Client: The target is a PIN domain-containing protein from Micromonospora: MNGLVLDTSALLAYASGTSVEPGAMLTLAQEDPEQQVWIPALCLGQAQLELAGTAAVAMLDLLFREDHDIHVAVFDAATSRRVARIAARSQVPLDVAHAVATAVLYRCYLVTRDPKAVSSAMPPGLELLDISEGWD

The starting nanobody is: EVQLVESGGGLVQPGRSLTLSCAASGFTVEKYLMGWYRQAPGKQRELVAAILRVLTSYADSVKGRFTISRDNAKNSIYLQMNSLRPEDTALYYCARGSPDISTGFDVWGQGTQVTVSS

Backbone model:
């Protein structure tokens, strides 16, 4: 596996401070140039929407301020049909489908705090990192 | 009580291998950042290897020679040390990462001595 994909729920946990694990994972991944960190654009947008009007939304900006190894997976015409097919087949929201598509494309672990939300879309060979139960 | 107990240190010849073990009690290693540090006489303690979930990190001086691993059933972490050199001689410590990552590591073992004689 070549790194991590952070889904909407992982981004929300990072921004709200309800789990320190996403931050620790980012720190460790930055120390290995072979470890990639991907954020699907639809997951970023959904997290920004859910945090709109709160102080926590500013924490999402911090992901990009000092981290040159964090990548956003764009949602463009080339990607939209694949994401829509996953969403339709598995009956999941577009942000979930984008996270799955990104993890498959880059061969990454899918990091999530909500494994039930993504389970129906998980293809064979994709590995989940469930962070729903954190430290202390 | 939270405890870390290291074992497996000893005297070895250069080029040989050694496996260190760290048994944890009072918490689940699977969910924490865990690390191995070492301290040679007259030197500062340095991070040798760290593990969190599937992620690992190594000091440049040990990359390709040392491997950190975790056994969740035994609630333990290990350091496999291959191609040992005299400069690897140190007291090796197991440590648990603080839940507040800004404060570093908050639980330490007593250390286990590794001596590589040339």
């Amino acid at each position: 596996m070549n790194g991590l994909v952070l889904d909407t729920s992982a981004l929300l946990a990072y921004a709200s401070g309800t789990s320190v694990e996403p931050g620790a994972m980012l720190t460790l991944a930055q120390e290995d140039p072979e470890q990639q960190v991907w954020i699907p654009a639809l997951c970023l947008g959904q997290a920004q929407l859910e945090l709109a009007g709160t102080a926590a939304v500013a924490m999402l900006d911090l992901l990009f301020r000092e981290d040159h190894d964090i990548h956003v997976a764009v949602f463009d015409a080339a990607t939209s049909r694949r994401v829509a097919r996953i969403a339709a087949r598995s009956q999941v929201p577009l942000d979930v489908a984008h996270a799955v598509a990104t993890a498959v494309l880059y061969r990454c672990y899918l990091v999530t705090r909500d494994p039930k939300a993504v389970s129906s879309a998980m293809p064979p060979g994709l590995e989940l990192l469930d962070i729903s139960e954190g430290w202390d | 009580e939270v405890q870390l107990v290291e074992s497996g240190g000893g005297l070895v010849q250069p080029g040989r291998s050694l496996t260190l073990s760290c048994a944890a009690s009072g918490f689940t290693v699977e969910k924490y950042l865990m690390g191995w540090y070492r301290q040679a006489p007259g030197k500062q303690r340095e991070l040798v290897a760290a593990i969190l979930r599937v992620l690992t990190s190594y000091a440049d001086s040990v990359k390709g020679r040392f491997t950190i691993s975790r056994d969740n059933a035994k609630n333990s972490i290990y350091l496999q040390m291959n191609s040992l050199r005299p400069e690897d001689t140190a007291l090796y410590y197991c440590a648990r990462g603080s839940p507040d990552i800004s404060t570093g590591f908050d639980v330490w073992g007593q250390g286990t001595q590794v001596t590589v004689s040339s």

Consultant: All structures and binding effects discussed here are predicted rather than measured.

Client: The binder's Y32, in CDR1, hydrogen-bonds to the backbone of target D136. Does the Y32->R variant hold on as well as the start?

Consultant: Yes, and it is predicted to hold far better, becoming the reference. Arginine trades that bond for packing against target W135, whose aromatic ring may suit a long, positively charged side chain.

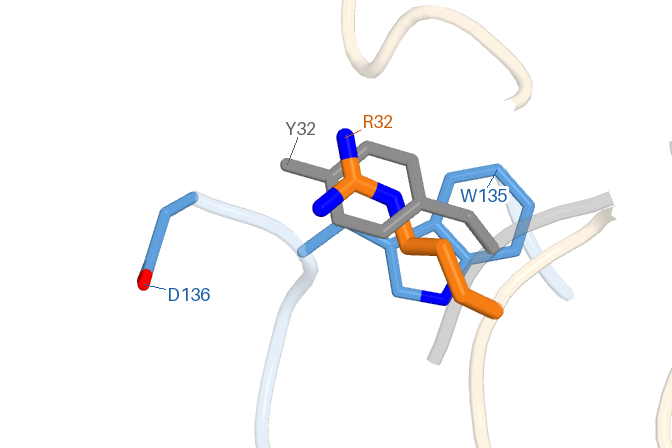
Y32->R beside target W135 and D136, with the old side chain gray, the new one orange and target residues blue. In every panel, a dashed line is a polar contact in that particular model; some don't hold up in repeat predictions, and the text doesn't count them.

Client: True or false: R32->T, replacing that arginine against target W135, would outperform the reference.

Consultant: False, it is expected to underperform. Threonine still touches W135, but binder K31 loses its backbone hydrogen bond there while binder S98 gains one. The shorter side chain may cover the ring less well.

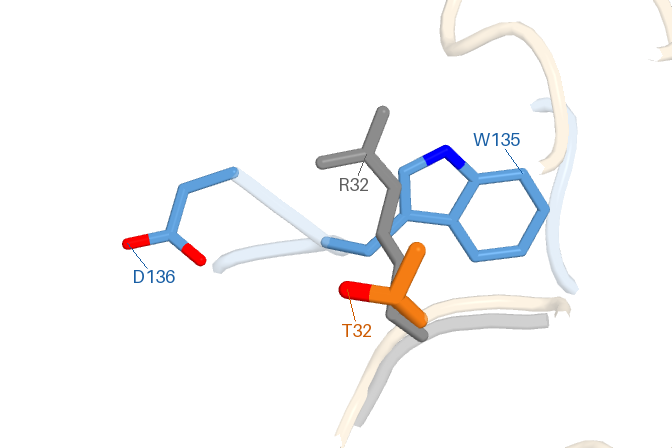
R32->T beside target W135 and D136.

Client: The binder's T103, in CDR3, has no lasting target contact. Your verdict on T103->G: tighter, looser or the same?

Consultant: Tighter, as modelled, so it joins the reference. Glycine makes no lasting contact either, leaving the gain unexplained, though it might let the loop bend more easily.

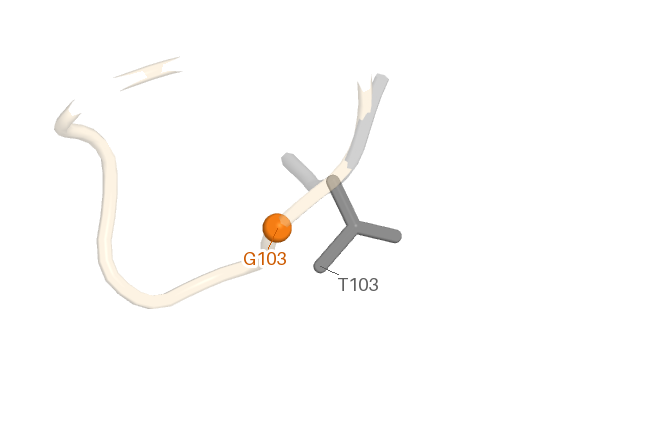
T103->G, with no target residue close enough to show.

Client: In CDR2, R53 forms a salt bridge with target E21 and hydrogen-bonds to the backbone of target D130. Would R53->H be worth keeping?

Consultant: No, predicted binding declines. Histidine hydrogen-bonds to E21 and meets target M25 and L129, but being shorter and mostly neutral, it probably cannot replace the charge pairing.

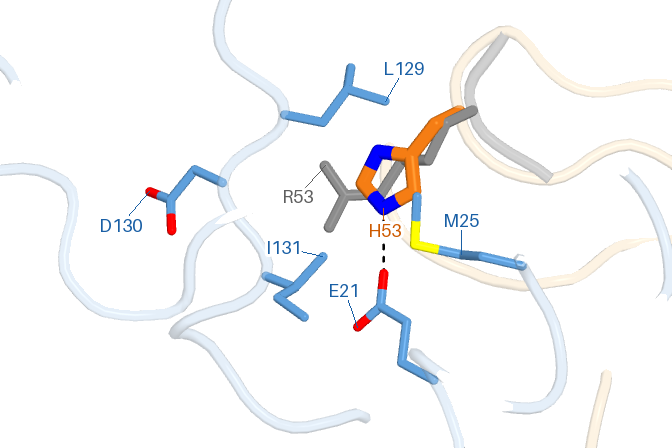
R53->H among target E21, M25, L129, D130 and I131.

Client: Back at the arginine on target W135, does the R32->V variant hold on as well as the reference?

Consultant: No, its computed hold is far weaker. Valine still touches W135, but binder K31 loses its backbone bond there, as with threonine. Short, branched side chains may seat this loop poorly.

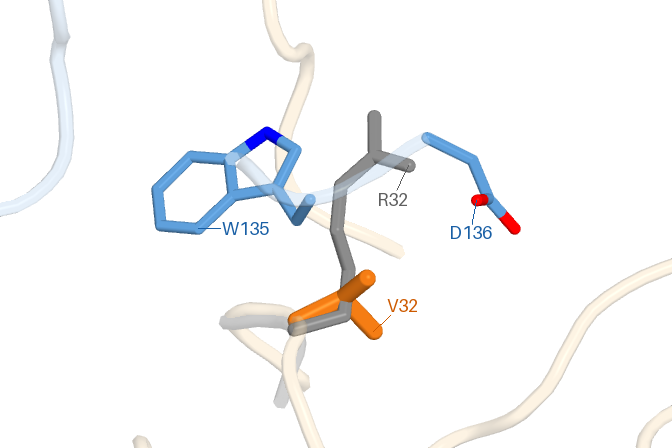
R32->V beside target W135 and D136.

Client: L33, in CDR1, rests against target L28 and W135. True or false: L33->V would outperform the reference.

Consultant: False, it is predicted to fall far behind. Valine keeps W135 but loses L28, apparently too short to span both hydrophobic partners.

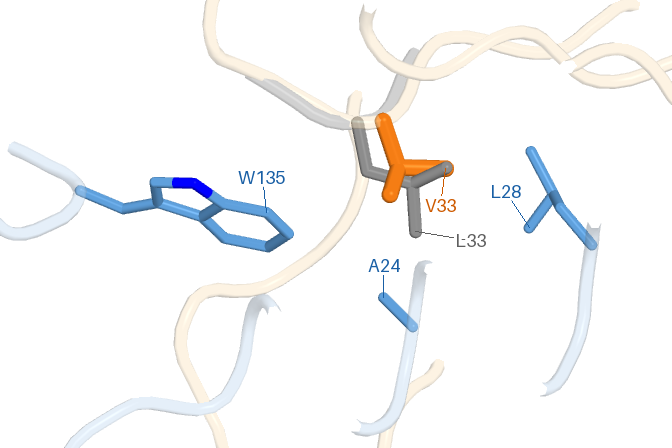
L33->V near target A24, L28 and W135.

Client: L55, in CDR2, nestles among target L4, M25, L28 and Q35. Is L55->Y tighter, looser or the same?

Consultant: Much looser, by prediction. Tyrosine reaches target Y109 and L129 and hydrogen-bonds to Q35, but leaves M25. Binder L52 and S57 also lose contacts, suggesting that the bulky ring displaces its neighbours.

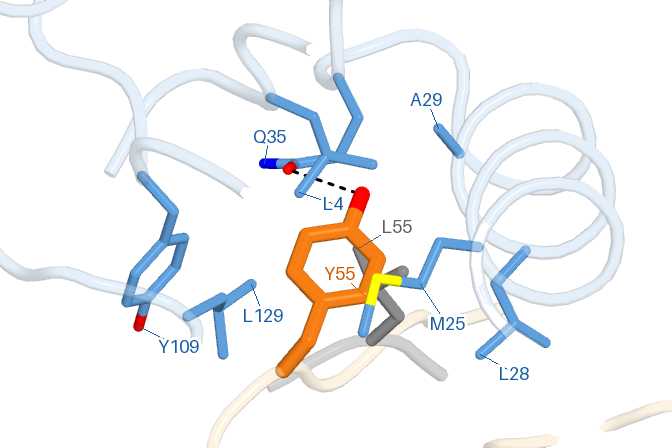
L55->Y among target L4, M25, L28, Q35, Y109 and L129.

Client: Binder R32 lies on target W135, while binder S57 touches target L28 and hydrogen-bonds to target E31. Would R32->I with S57->Y be worth keeping?

Consultant: No, modelled binding drops sharply. Isoleucine keeps W135, while tyrosine touches E31 without the hydrogen bond and loses L28. Either mutation, or both, could be responsible.

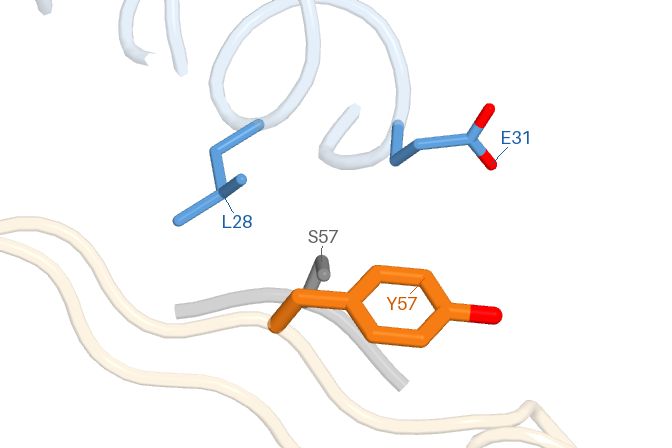
S57->Y beside target L28 and E31.

Client: With G103 now in the binder, does R32->T, at the contact with target W135, hold on as well as the reference?

Consultant: No, it is again predicted to hold less well. Threonine touches W135, and binder G97 and S98 gain backbone bonds to it, but binder K31 loses its own. The new bonds apparently do not compensate.

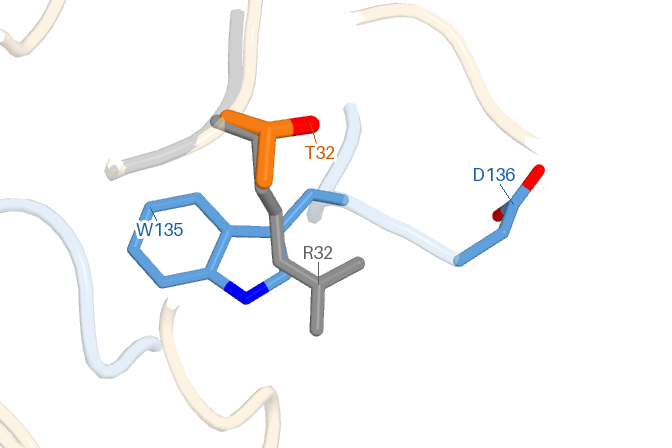
R32->T next to target W135 and D136.

Client: In CDR2, L52 contacts target E21, A24, M25 and W135, while T56 grazes target L28 and D32. True or false: L52->F with T56->I would outperform the reference.

Consultant: False, the pair is expected to underperform. The binder shifts, phenylalanine misses W135, and isoleucine only brushes target Q35. Binder L33 also loses W135, so a poorer grip on that ring may be the cost.

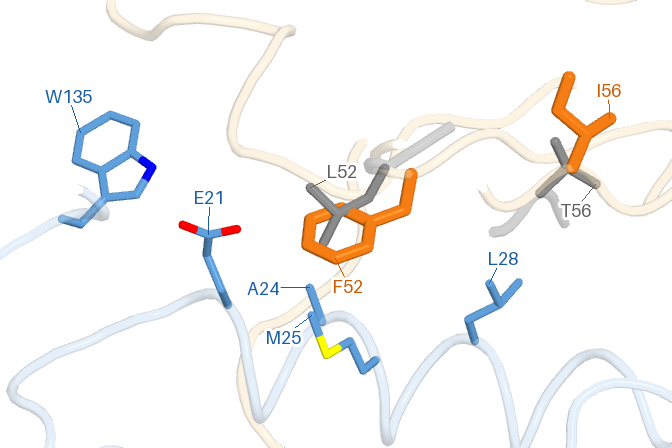
L52->F and T56->I with target E21, A24, M25, L28 and W135.

Client: And your verdict on L52->F alone, replacing the same leucine between the target's helix and W135?

Consultant: Far looser than the reference in the predictions, with no reliable placement on the target. The ring is probably too bulky here, and T56->I seems to soften the damage in the paired variant.

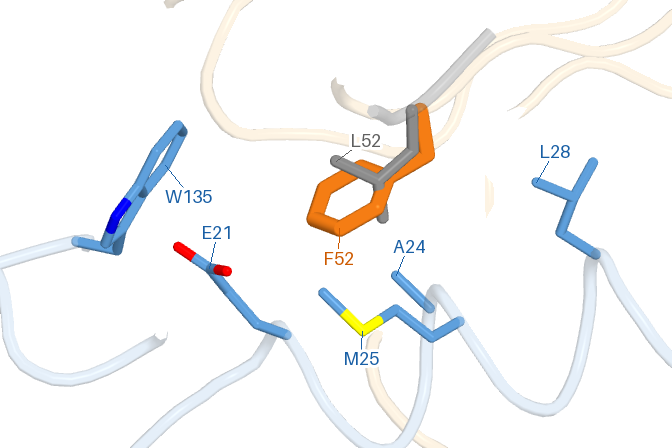
L52->F among target E21, A24, M25, L28 and W135.

Client: That leucine's partners include the target's acidic E21. Would L52->K be worth keeping?

Consultant: No, predicted binding falls steeply, and no dependable bound arrangement emerges. Burying a charge beside target A24, M25 and W135 likely costs more than E21 could repay.

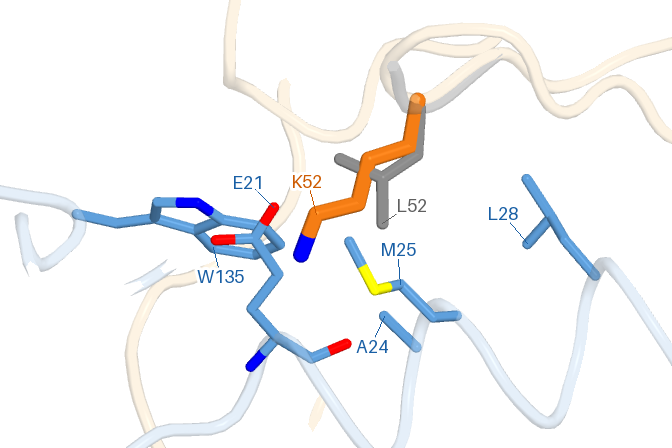
L52->K laid onto the earlier design's pose, with target E21, A24, M25, L28 and W135.

Client: K31, in CDR1, makes a salt bridge with target E133 and a backbone hydrogen bond to target W135. Does the K31->R variant hold on as well?

Consultant: Yes, about as well, as computed. Arginine preserves both interactions, so either positive side chain seems to serve. The reference keeps lysine.

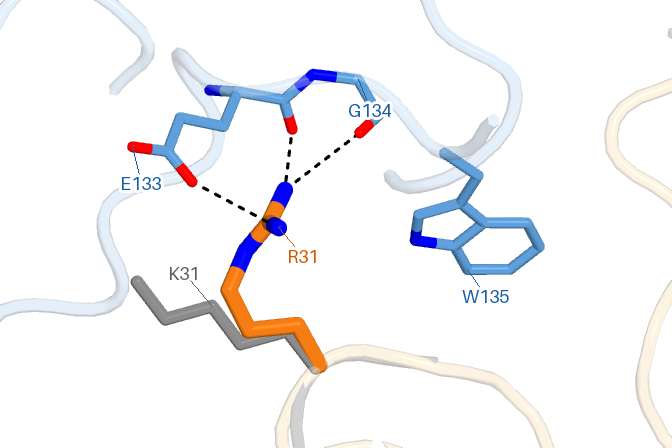
K31->R beside target E133, G134 and W135.

Client: In CDR3, D100 skims target V20 and S102 has no stable contact. True or false: D100->H with S102->P would outperform the reference.

Consultant: True, it is predicted to bind better, and both mutations carry forward. Histidine still only skims V20, while proline settles against target V20 and G23. Proline may also stiffen the loop, but neither mutation can be credited alone.

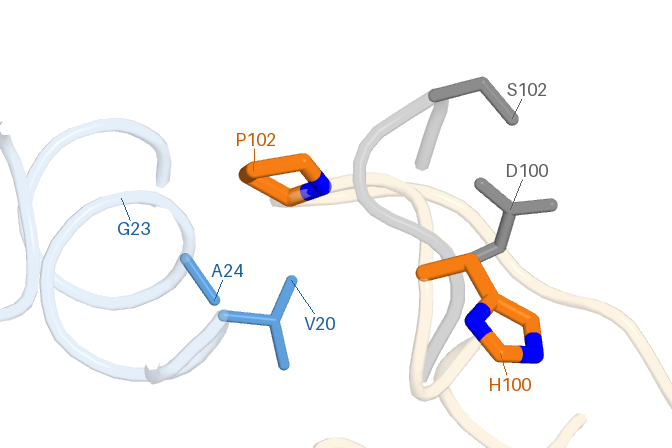
S102->P and D100->H near target V20, G23 and A24, with the old binder laid onto the new pose.

Client: Binder R53 bonds with target E21 and D130, and binder V54 leans on target Y109. Is R53->Y with V54->Y tighter, looser or the same?

Consultant: Much looser, as modelled. Y53 hydrogen-bonds to target E21, Y54 to target Q35, and both add packing. However, the salt bridges to target E21 and E133 disappear, which may outweigh those gains. The mutations' effects cannot be separated.

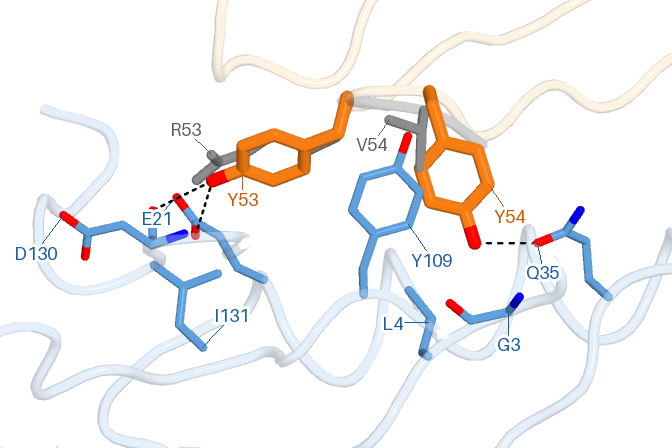
R53->Y and V54->Y among target L4, E21, Q35, Y109, D130 and I131.

Client: Binder L55 sits among target L4, M25, L28 and Q35, and binder S98 lightly touches target V20 and W135. Would L55->K with S98->M be worth keeping?

Consultant: No, expected binding declines greatly, and the binder's position becomes uncertain. A charge in that largely hydrophobic patch is a plausible cause, though methionine may contribute.

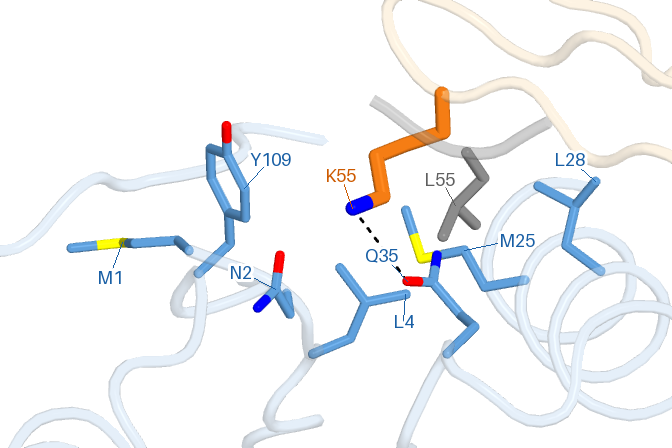
L55->K among target L4, M25, L28, Q35 and Y109.

Client: Binder S57 touches target L28 and E31, hydrogen-bonding to the latter. Does the S57->M variant hold on as well?

Consultant: Yes, its predicted hold is about equal. Methionine touches both without the hydrogen bond, suggesting that bond is dispensable. The reference keeps serine.

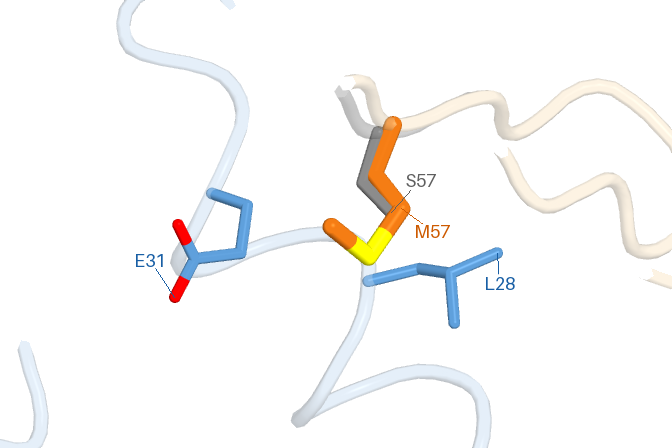
S57->M beside target L28 and E31.

Client: True or false: R53->G, replacing the binder's link to target E21 and D130, would outperform the reference.

Consultant: False, computed binding is far weaker, with no trustworthy bound structure. Glycine has no side chain to make those bonds and may also slacken the loop.

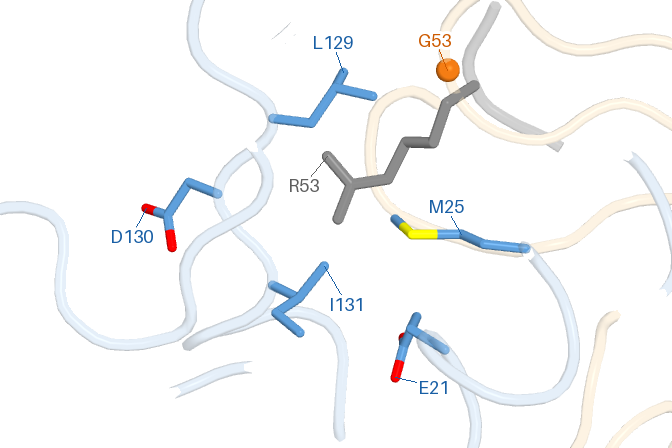
R53->G among target E21, M25, L129, D130 and I131.

Client: Which design is best overall?

Consultant: The one carrying Y32->R, T103->G, D100->H and S102->P, predicted to bind far better than the start, with a confidently modelled interface: EVQLVESGGGLVQPGRSLTLSCAASGFTVEKRLMGWYRQAPGKQRELVAAILRVLTSYADSVKGRFTISRDNAKNSIYLQMNSLRPEDTALYYCARGSPHIPGGFDVWGQGTQVTVSS

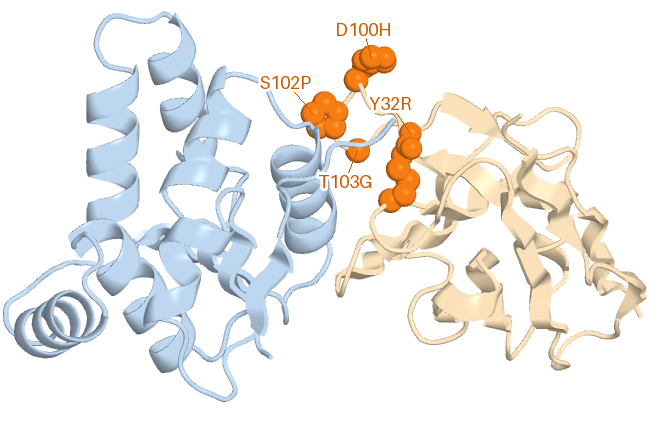
The final complex, with the target pale blue, the binder pale orange and side chains that differ from the start as orange spheres.

Client: What does this target want from a binder?

Consultant: The predictions favor leucines at binder positions 33, 52 and 55, covering the target's hydrophobic surface around M25, L28 and W135. Around them they favor positive side chains: arginine at 32 against target W135, arginine at 53 for target E21, and lysine or arginine at 31 for target E133. Binder position 57 accepts serine or methionine. In CDR3 they favor G103, plus H100 and P102 together, with the proline against target V20 and G23.

They argue against shortening binder L33, placing aromatic rings or lysine at 52, or replacing the arginines at 32 and 53. At 55, avoid tyrosine and probably lysine. Extra contacts often fail to improve predicted binding when they disturb the existing packing or salt bridges.